The starting design was a nanobody (VHH) of 118 residues, modelled against a largely hydrophobic patch of β-strands on a cupin type-2 domain-containing protein from Burkholderiales. All structures and binding effects described here came from computation rather than measurement.

Target sequence: MDVLFTAPAIRLIAQGHGPSQCVPWHSHDNISDAFFCLSGRLRIATRAPDRIVLLDPGDSHTVPPGVAHFVSGEAGRPCEMLIVQGVGAYNYVAE

Starting design: EVQLQASGGGLVQPGGSLRLSCAASGISVGTNVMSWYRQAPGKQREVVATITPVGVTLYQDSVEGRFTISRDMAKNTVYLQMNSLKPEDTAVYFCNAKRVLGRRANYWGQGTQVTVSS

Computed backbone of the complex, before any changes:
């Protein structure tokens, strides 16, 4: 994870996943995560609502505050992404 | 070899405008995260504006609405249009490129001075 831009209400992160790497189930109370796929295929699973979103390069998806999510490369394959985290005080709620 | 050549700085009155340019070679402005940073006397260098490979632009709160980052892929150049300039915008402005695909890399250009005073 590489933080590329920080301002009071926003962070820009570059993140890569190798084979079988993931971000475990978690949520944020006050911030959103906007995911932008750069390479590979990104898999974002959510709870409440229960969904799986697949992103190809150039695709994006935003997870709102309070929504638990699990992030991986599709089929455990390598991927690269940008994440824009916006608004509110940052926290990380492990699920 | 990667080079980032920043230009367009100068002296301007409050309320005025300037356009900074960053001509890149050795990298593509379309596949790197391109940013403008600034450093005022006695302060740490801070990010001002960023444009990502996917075209998302981000701004520091103090410049949002006044500054616009853009790029010209054909000229391999990034711009910072600075409108409604204030004395607090006085700083040396630096162009930055970060490679985010494959091996990470971080490149800096030389700065260009922007001075806003009456």
């Amino acid at each position: 994870m590489d933080v590329l831009f920080t301002a009071p209400a926003i962070r820009l992160i570059a993140q890569g996943h190798g084979p079988s790497q993931c971000v475990p189930w978690h949520s944020h109370d006050n911030i959103s995560d906007a995911f932008f796929c750069l390479s590979g295929r990104l898999r974002i699973a959510t709870r409440a609502p229960d969904r799986i979103v697949l992103l190809d390069p150039g695709d994006s998806h935003t997870v709102p505050p309070g929504v638990a999510h699990f992030v991986s490369g599709e089929a455990g394959r390598p991927c690269e992404m940008l994440i824009v985290q916006g608004v509110g005080a940052y926290n990380y709620v492990a699920e | 070899e990667v080079q980032l050549q920043a230009s367009g700085g100068g002296l301007v009155q409050p309320g005025g405008s300037l356009r900074l340019s960053c001509a890149a070679s050795g990298i593509s402005v379309g596949t790197n995260v391109m940013s403008w940073y600034r450093q005022a006397p006695g302060k740490q260098r801070e990010v001002v504006a960023t444009i990502t490979p996917v075209g998302v632009t981000l701004y520091q709160d103090s410049v949002e609405g006044r500054f616009t980052i853009s790029r010209d892929m054909a000229k391999n150049t990034v711009y910072l249009q600075m409108n409604s300039l204030k004395p607090e915008d006085t700083a040396v402005y630096f162009c930055n490129a970060k490679r985010v695909l494959g091996r990470r890399a971080n490149y800096w250009g030389q700065g260009t001075q922007v001075t806003v005073s009456s």

Residues are numbered sequentially along each chain, not by an antibody scheme. In the binder's CDR2, T50, T52 and L58 covered a surface formed by target F5, I10, L12 and L82, while V54 and V56 lay against target F36. Framework V47 also met target F5, and V33 of CDR1 rested on target L4 and L82. In CDR3, K98 touched target L4, V100 and L101 gathered around target L38, and R104 formed salt bridges with target D2 and E80. Each mutant was made from, and compared with, the best design so far, called the working design.

## Mutant 1: R104F

Binder R104, the salt-bridge partner of target D2 and E80, was replaced by phenylalanine. When binding was evaluated, R104F was predicted to hurt it. The mutant could not be placed reliably on the target, so its contacts were unknown, but a neutral ring would presumably complement those carboxylates less well than arginine.

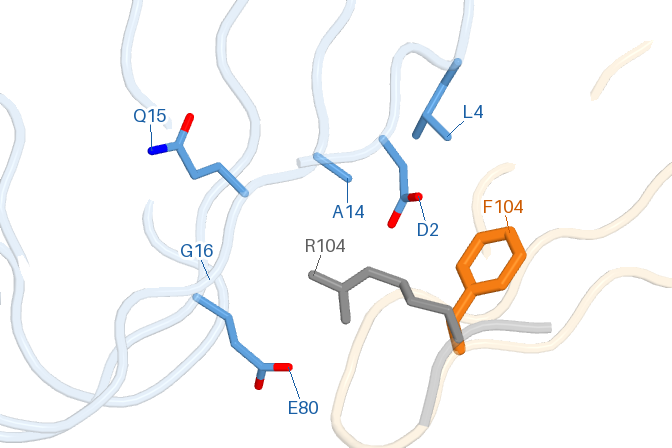
R104F is shown beside target D2 and E80, with the old side chain in gray, the new one in orange and target residues in blue. These views use one predicted model apiece and draw its polar contacts as dashes; the text goes by what most predictions agree on, which may be fewer bonds.

## Mutant 2: R104S

The same arginine, which reached from CDR3 to target D2 and E80, was next shortened to serine. In the prediction, R104S behaved as a compromised binder. No dependable pose emerged. Serine is polar, but it probably lacked the charge and reach to serve this acidic patch.

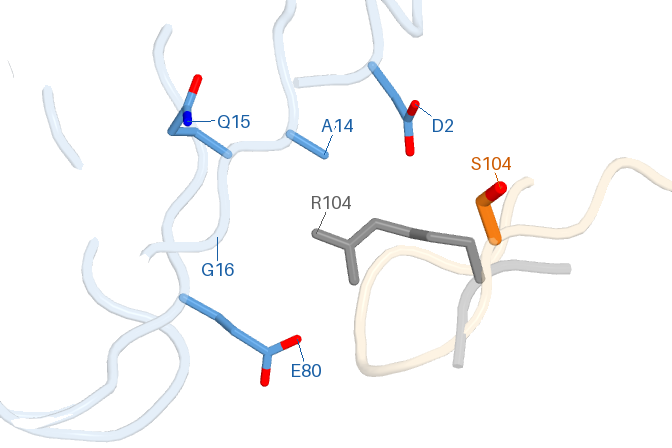
R104S is shown with target D2, Q15 and E80.

## Mutant 3: L101H

Histidine took the place of binder L101, a CDR3 residue lying against target L38 and E80. With this substitution, the binder was expected to hold the target more loosely. Its position on the target was uncertain, although a polar imidazole would plausibly suit target L38 less well than an aliphatic side chain.

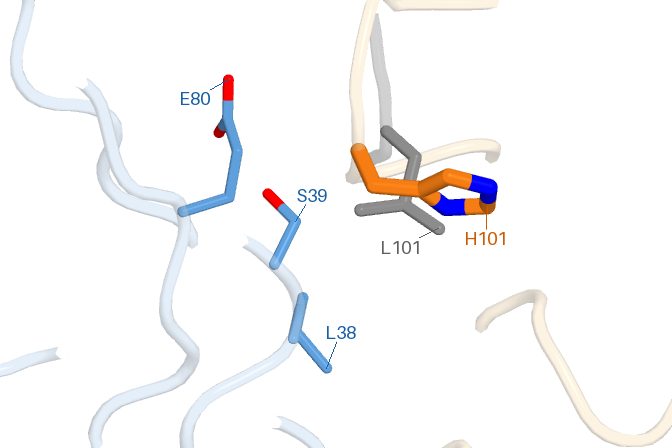
L101H is shown near target L38, S39 and E80.

## Mutant 4: T50F

Binder T50, which touched target F5 from CDR2, was enlarged to phenylalanine. On computed assessment, the mutant underperformed the working design. The modelling did not settle on a trustworthy complex. Aromatic rings can pack well together, but there may have been too little room for another beside target F5.

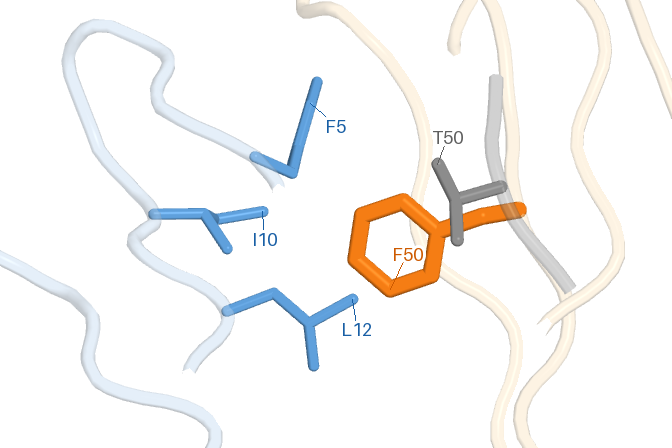
T50F is shown with target F5, I10 and L12.

## Mutant 5: R104N

Asparagine was substituted for binder R104, the residue paired with target D2 and E80. The binder bearing R104N was predicted to stick to the target far worse than the working design. Its contacts could not be assigned with confidence. Loss of the positive charge was again a likely cause, though this did not explain why asparagine fared especially badly.

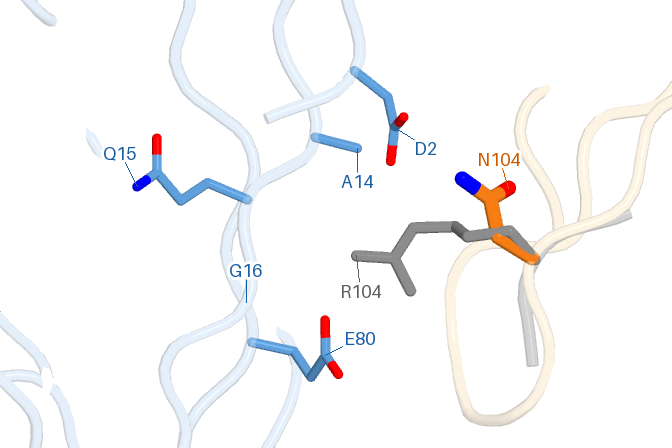
R104N is laid onto the earlier design's pose, near target D2 and E80.

## Mutant 6: P53L

Binder P53, a CDR2 residue that only grazed target L82, was changed to leucine. According to the model, P53L probably boosted affinity, and the mutant became the working design. L53 packed against target L38 and L82. Elsewhere, binder Q60 gained a hydrogen bond to the backbone of target T6 and binder D61 met target P8, while binder V100 lost target L38. Leucine likely reached hydrophobic surface that proline could not, and the distant changes suggested a small shift in how the binder sat.

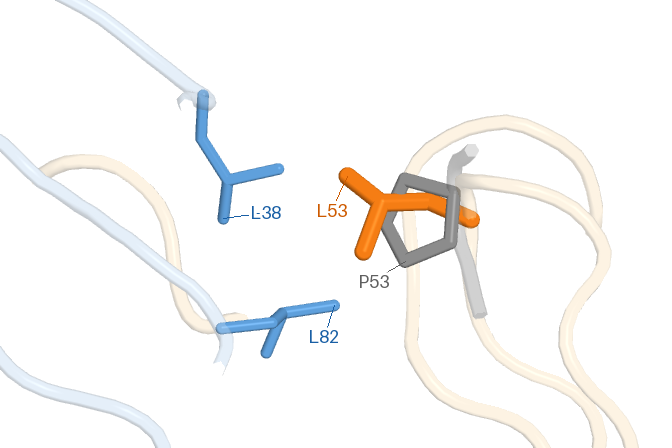
P53L is shown with target L38 and L82.

## Mutant 7: L58R

In the design now carrying P53L, arginine replaced binder L58, which lay across target F5, I10 and L12. Evaluation of L58R predicted that it hurt binding severely. No reliable arrangement of the complex was found. Burying a charge among these nonpolar side chains would probably be costly, as would giving up the leucine's packing.

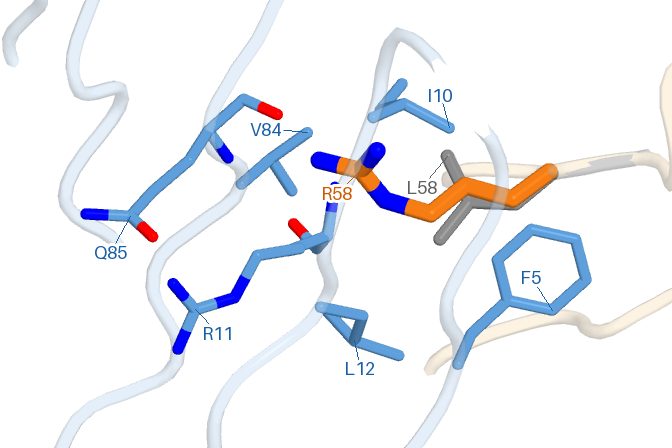
L58R is laid onto the earlier design's pose, among target F5, I10, L12 and V84.

## Mutant 8: V100W

Binder V100, which at this stage rested on target A14, was exchanged for tryptophan. V100W behaved in the model as a badly compromised binder. Its binding mode was left unresolved, but the indole may simply have been too large for the space between CDR3 and the target's strands.

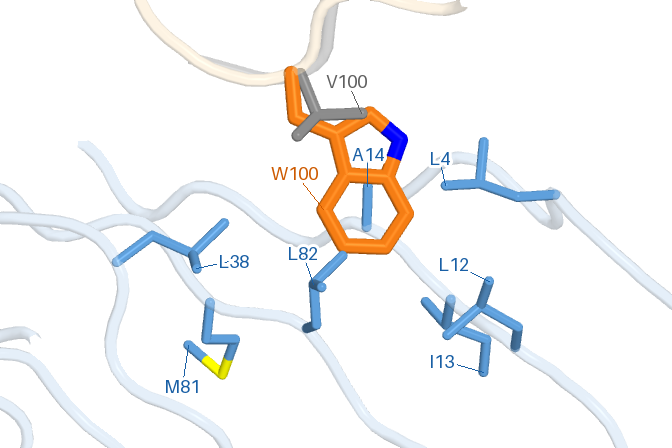
V100W is laid onto the earlier design's pose, near target L4, A14, L38 and L82.

## Mutant 9: T50D

Binder T50, by now in only light contact with target F5 and L12, was changed to aspartate. The resulting binder was expected to hold the target far more loosely. It had no well-supported pose. A carboxylate would probably lose water here without gaining a partner, and together with T50F the result suggested that this position suited a small, uncharged residue.

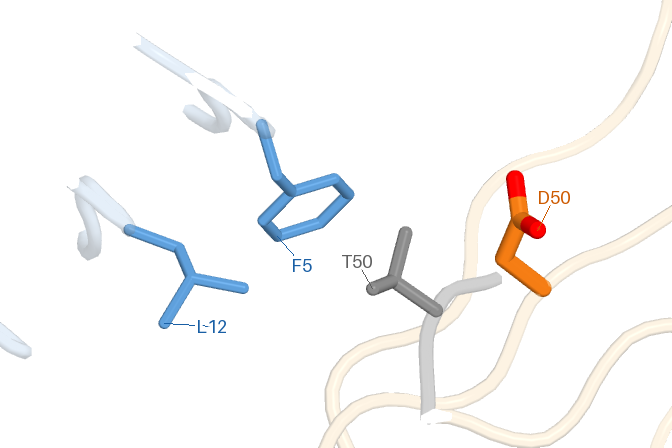
T50D is shown beside target F5 and L12.

## Mutant 10: Y59I

Isoleucine replaced binder Y59, a CDR2 residue that brushed target F5 and A7. When assessed, the mutant was predicted to outperform the working design, and Y59I was carried forward with P53L. I59 made only slight contact with target F5, and binder L53 no longer packed against target L82. The contacts therefore did not explain the gain. A β-branched residue may have favored the local strand conformation, but this remained conjecture.

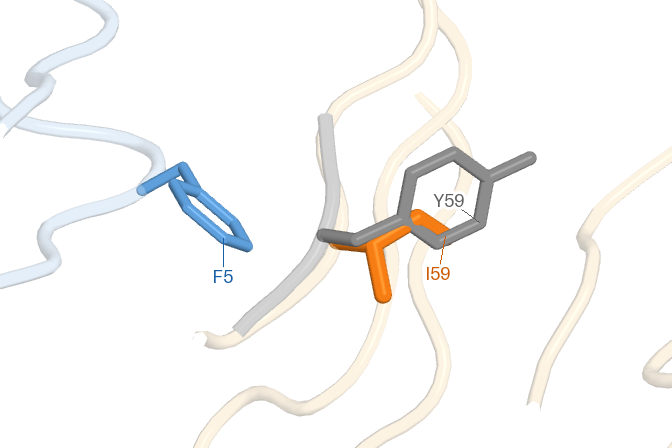
Y59I is shown with target F5.

## Mutant 11: R104F

Phenylalanine was tried again at binder R104, which still bridged target D2 and E80 in the updated design. The binder bearing R104F was modelled as sticking less well than the working design. This time a pose was available, in which F104 leaned on target D2 and the backbone of binder G102 formed a hydrogen bond to target E80. These contacts apparently did not make up for the lost charge.

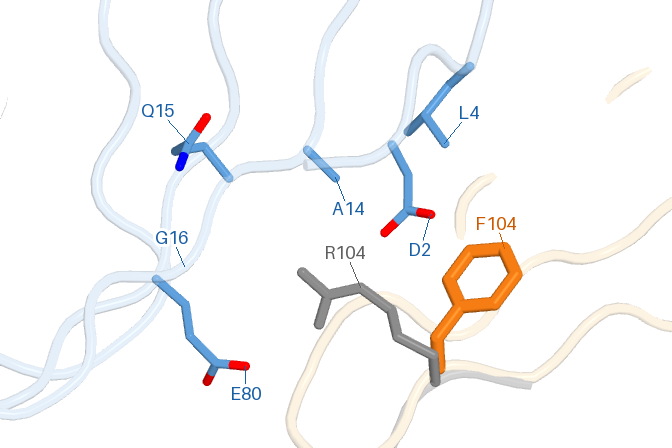
R104F is shown with target D2, L4 and E80.

## Mutant 12: L101G

Binder L101, in contact with target L38 and E80, was reduced to glycine. By the model's estimate, L101G probably lowered affinity sharply. G101 kept no consistent contact with the target, although binder V100 picked up target L4. Taken with L101H, this pointed to a need for nonpolar bulk, and glycine may also have made the loop more flexible.

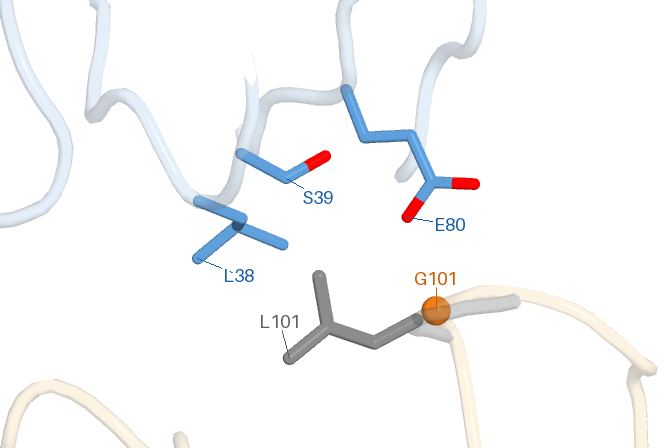
L101G is shown near target L38, S39 and E80.

## Mutant 13: V100T

Threonine, which resembles valine in shape, replaced binder V100 against target A14. In the computed evaluation, V100T hurt binding greatly. T100 still packed against target A14, so lost contact did not account for the result. More likely, exchanging a methyl for a hydroxyl left a polar group unsatisfied in nonpolar surroundings. With V100W, this implied limits on both polarity and size.

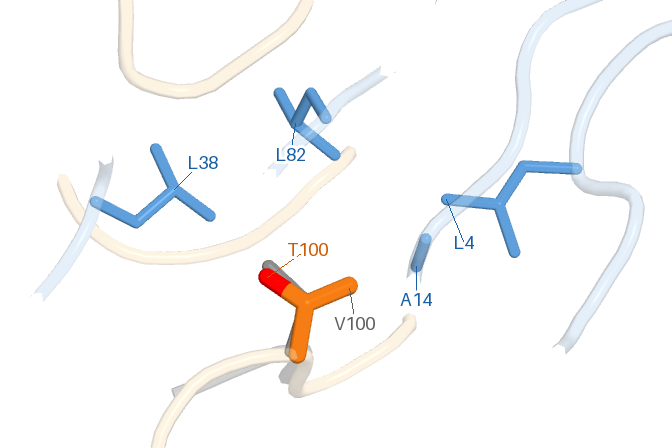
V100T is shown among target L4, A14, L38 and L82.

## Mutant 14: V33I

Binder V33 of CDR1, then resting on target L4, was lengthened to isoleucine. V33I was predicted to behave as a weaker binder. I33 reached target L82 as well as L4, but binder K98 lost its own contact with target L4. The extra carbon may have crowded its neighbors, so that an added contact did not amount to a better fit.

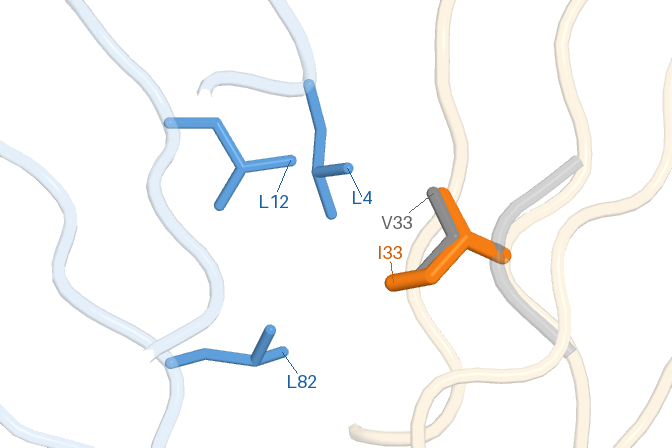
V33I is shown with target L4, L12 and L82.

## Mutant 15: R104K

Lysine was substituted for binder R104 at its salt bridges with target D2 and E80. This binder was expected to hold the target about as tightly as the working design, which was retained. K104 only grazed target D2, and the backbone of binder G102 hydrogen-bonded to target E80. Since that bond had not rescued R104F, and every neutral replacement had fared worse, positive charge near the acidic patch seemed more important than the exact salt bridges.

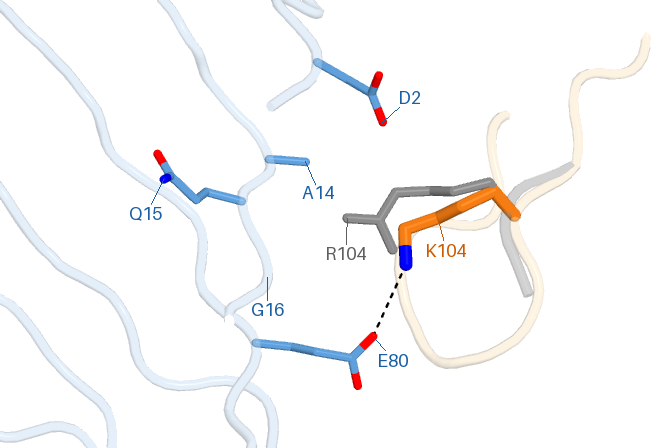
R104K is shown beside target D2 and E80.

## Mutant 16: V54F

Binder V54, which lay against target F36 from CDR2, was enlarged to phenylalanine. In the computed comparison, the mutant outperformed the working design, and V54F was kept alongside P53L and Y59I. F54 spread over target F36, L38, G58 and L82. Binder V100 also gained target L38 and L82, while binder L101 lost target E80. The ring probably filled a hydrophobic recess that valine had only partly covered.

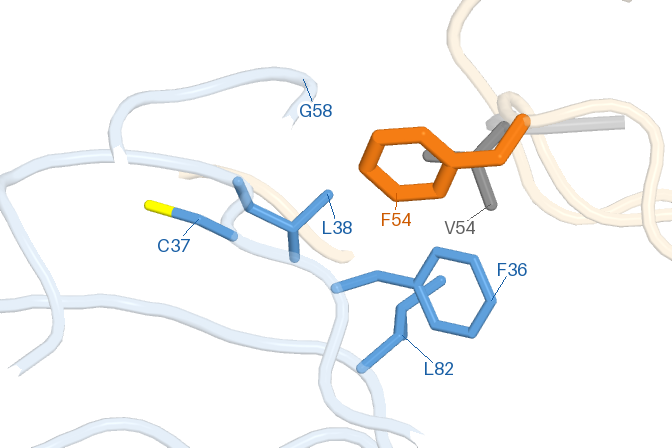
V54F is shown with target F36, L38, G58 and L82.

## Mutant 17: F54D

The newly introduced binder F54, which covered target F36, L38, G58 and L82, was changed to aspartate. The binder bearing F54D was predicted to adhere less well than the working design. D54 retained only target F36, and binder L53 lost its packing against target L38. A short, charged side chain presumably left this surface poorly covered, consistent with a preference for hydrophobic bulk.

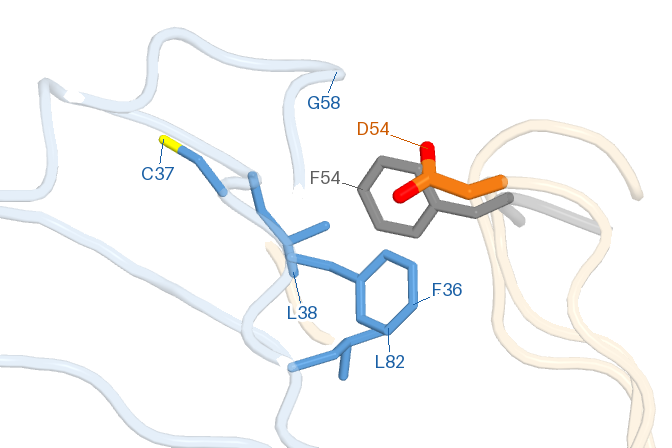
F54D is shown near target F36, L38, G58 and L82.

## Mutant 18: K98Y

Tyrosine replaced binder K98, a CDR3 residue lying along target L4. According to the model, K98Y probably left affinity about unchanged, and it was not adopted. Y98 packed against target D2 and L4 and formed a hydrogen bond to D2, but binder V100 lost target A14 and L82. Gains in one part of the loop may have been offset by losses in another.

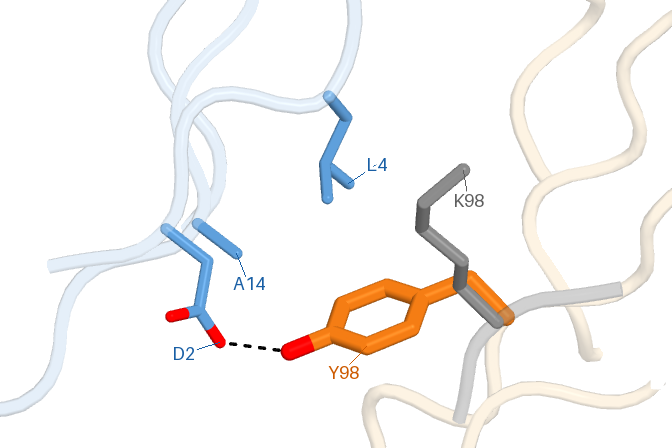
K98Y is shown with target D2, L4 and A14.

## The resulting design and the target's preferences

The best design overall combined P53L, Y59I and V54F, all in CDR2. It was predicted to bind far better than the starting design, although its interface was modelled with only moderate confidence.

Final sequence: EVQLQASGGGLVQPGGSLRLSCAASGISVGTNVMSWYRQAPGKQREVVATITLFGVTLIQDSVEGRFTISRDMAKNTVYLQMNSLKPEDTAVYFCNAKRVLGRRANYWGQGTQVTVSS

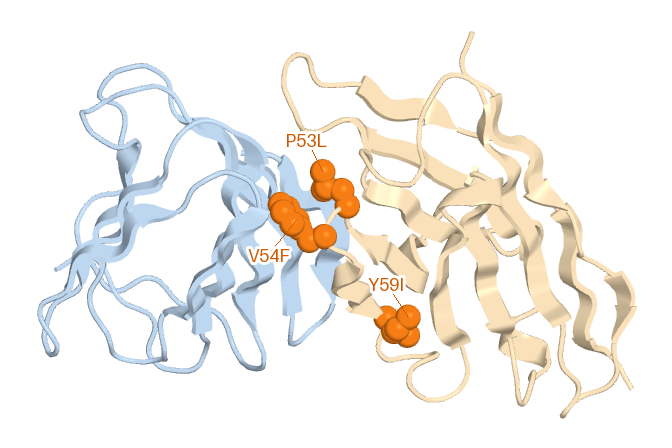
The final complex is shown with the target in pale blue, the binder in pale orange and the side chains that differ from the start as orange spheres.

The predictions favored close hydrophobic coverage of the target's strands. In the binder's CDR2, this meant leucine at 53 against target L38, a large nonpolar ring at 54 over target F36, L38, G58 and L82, and leucine at 58 across target F5, I10 and L12. Isoleucine was preferred to tyrosine at 59, for reasons the contacts did not reveal. In CDR3, the predictions favored a compact nonpolar valine at 100, leucine at 101 against target L38, and either arginine or lysine at 104 near target D2 and E80. Binder position 98 accepted lysine or tyrosine.

The same predictions argued against charge on the hydrophobic face, at binder positions 50, 54 and 58, against polar groups at 100 and 101, and against removing the side chain at 101 or the charge at 104. Added bulk was favored at 53 and 54, where there appeared to be uncovered surface, but not at 33, 50 or 100, where the smaller original residues seemed already to fit.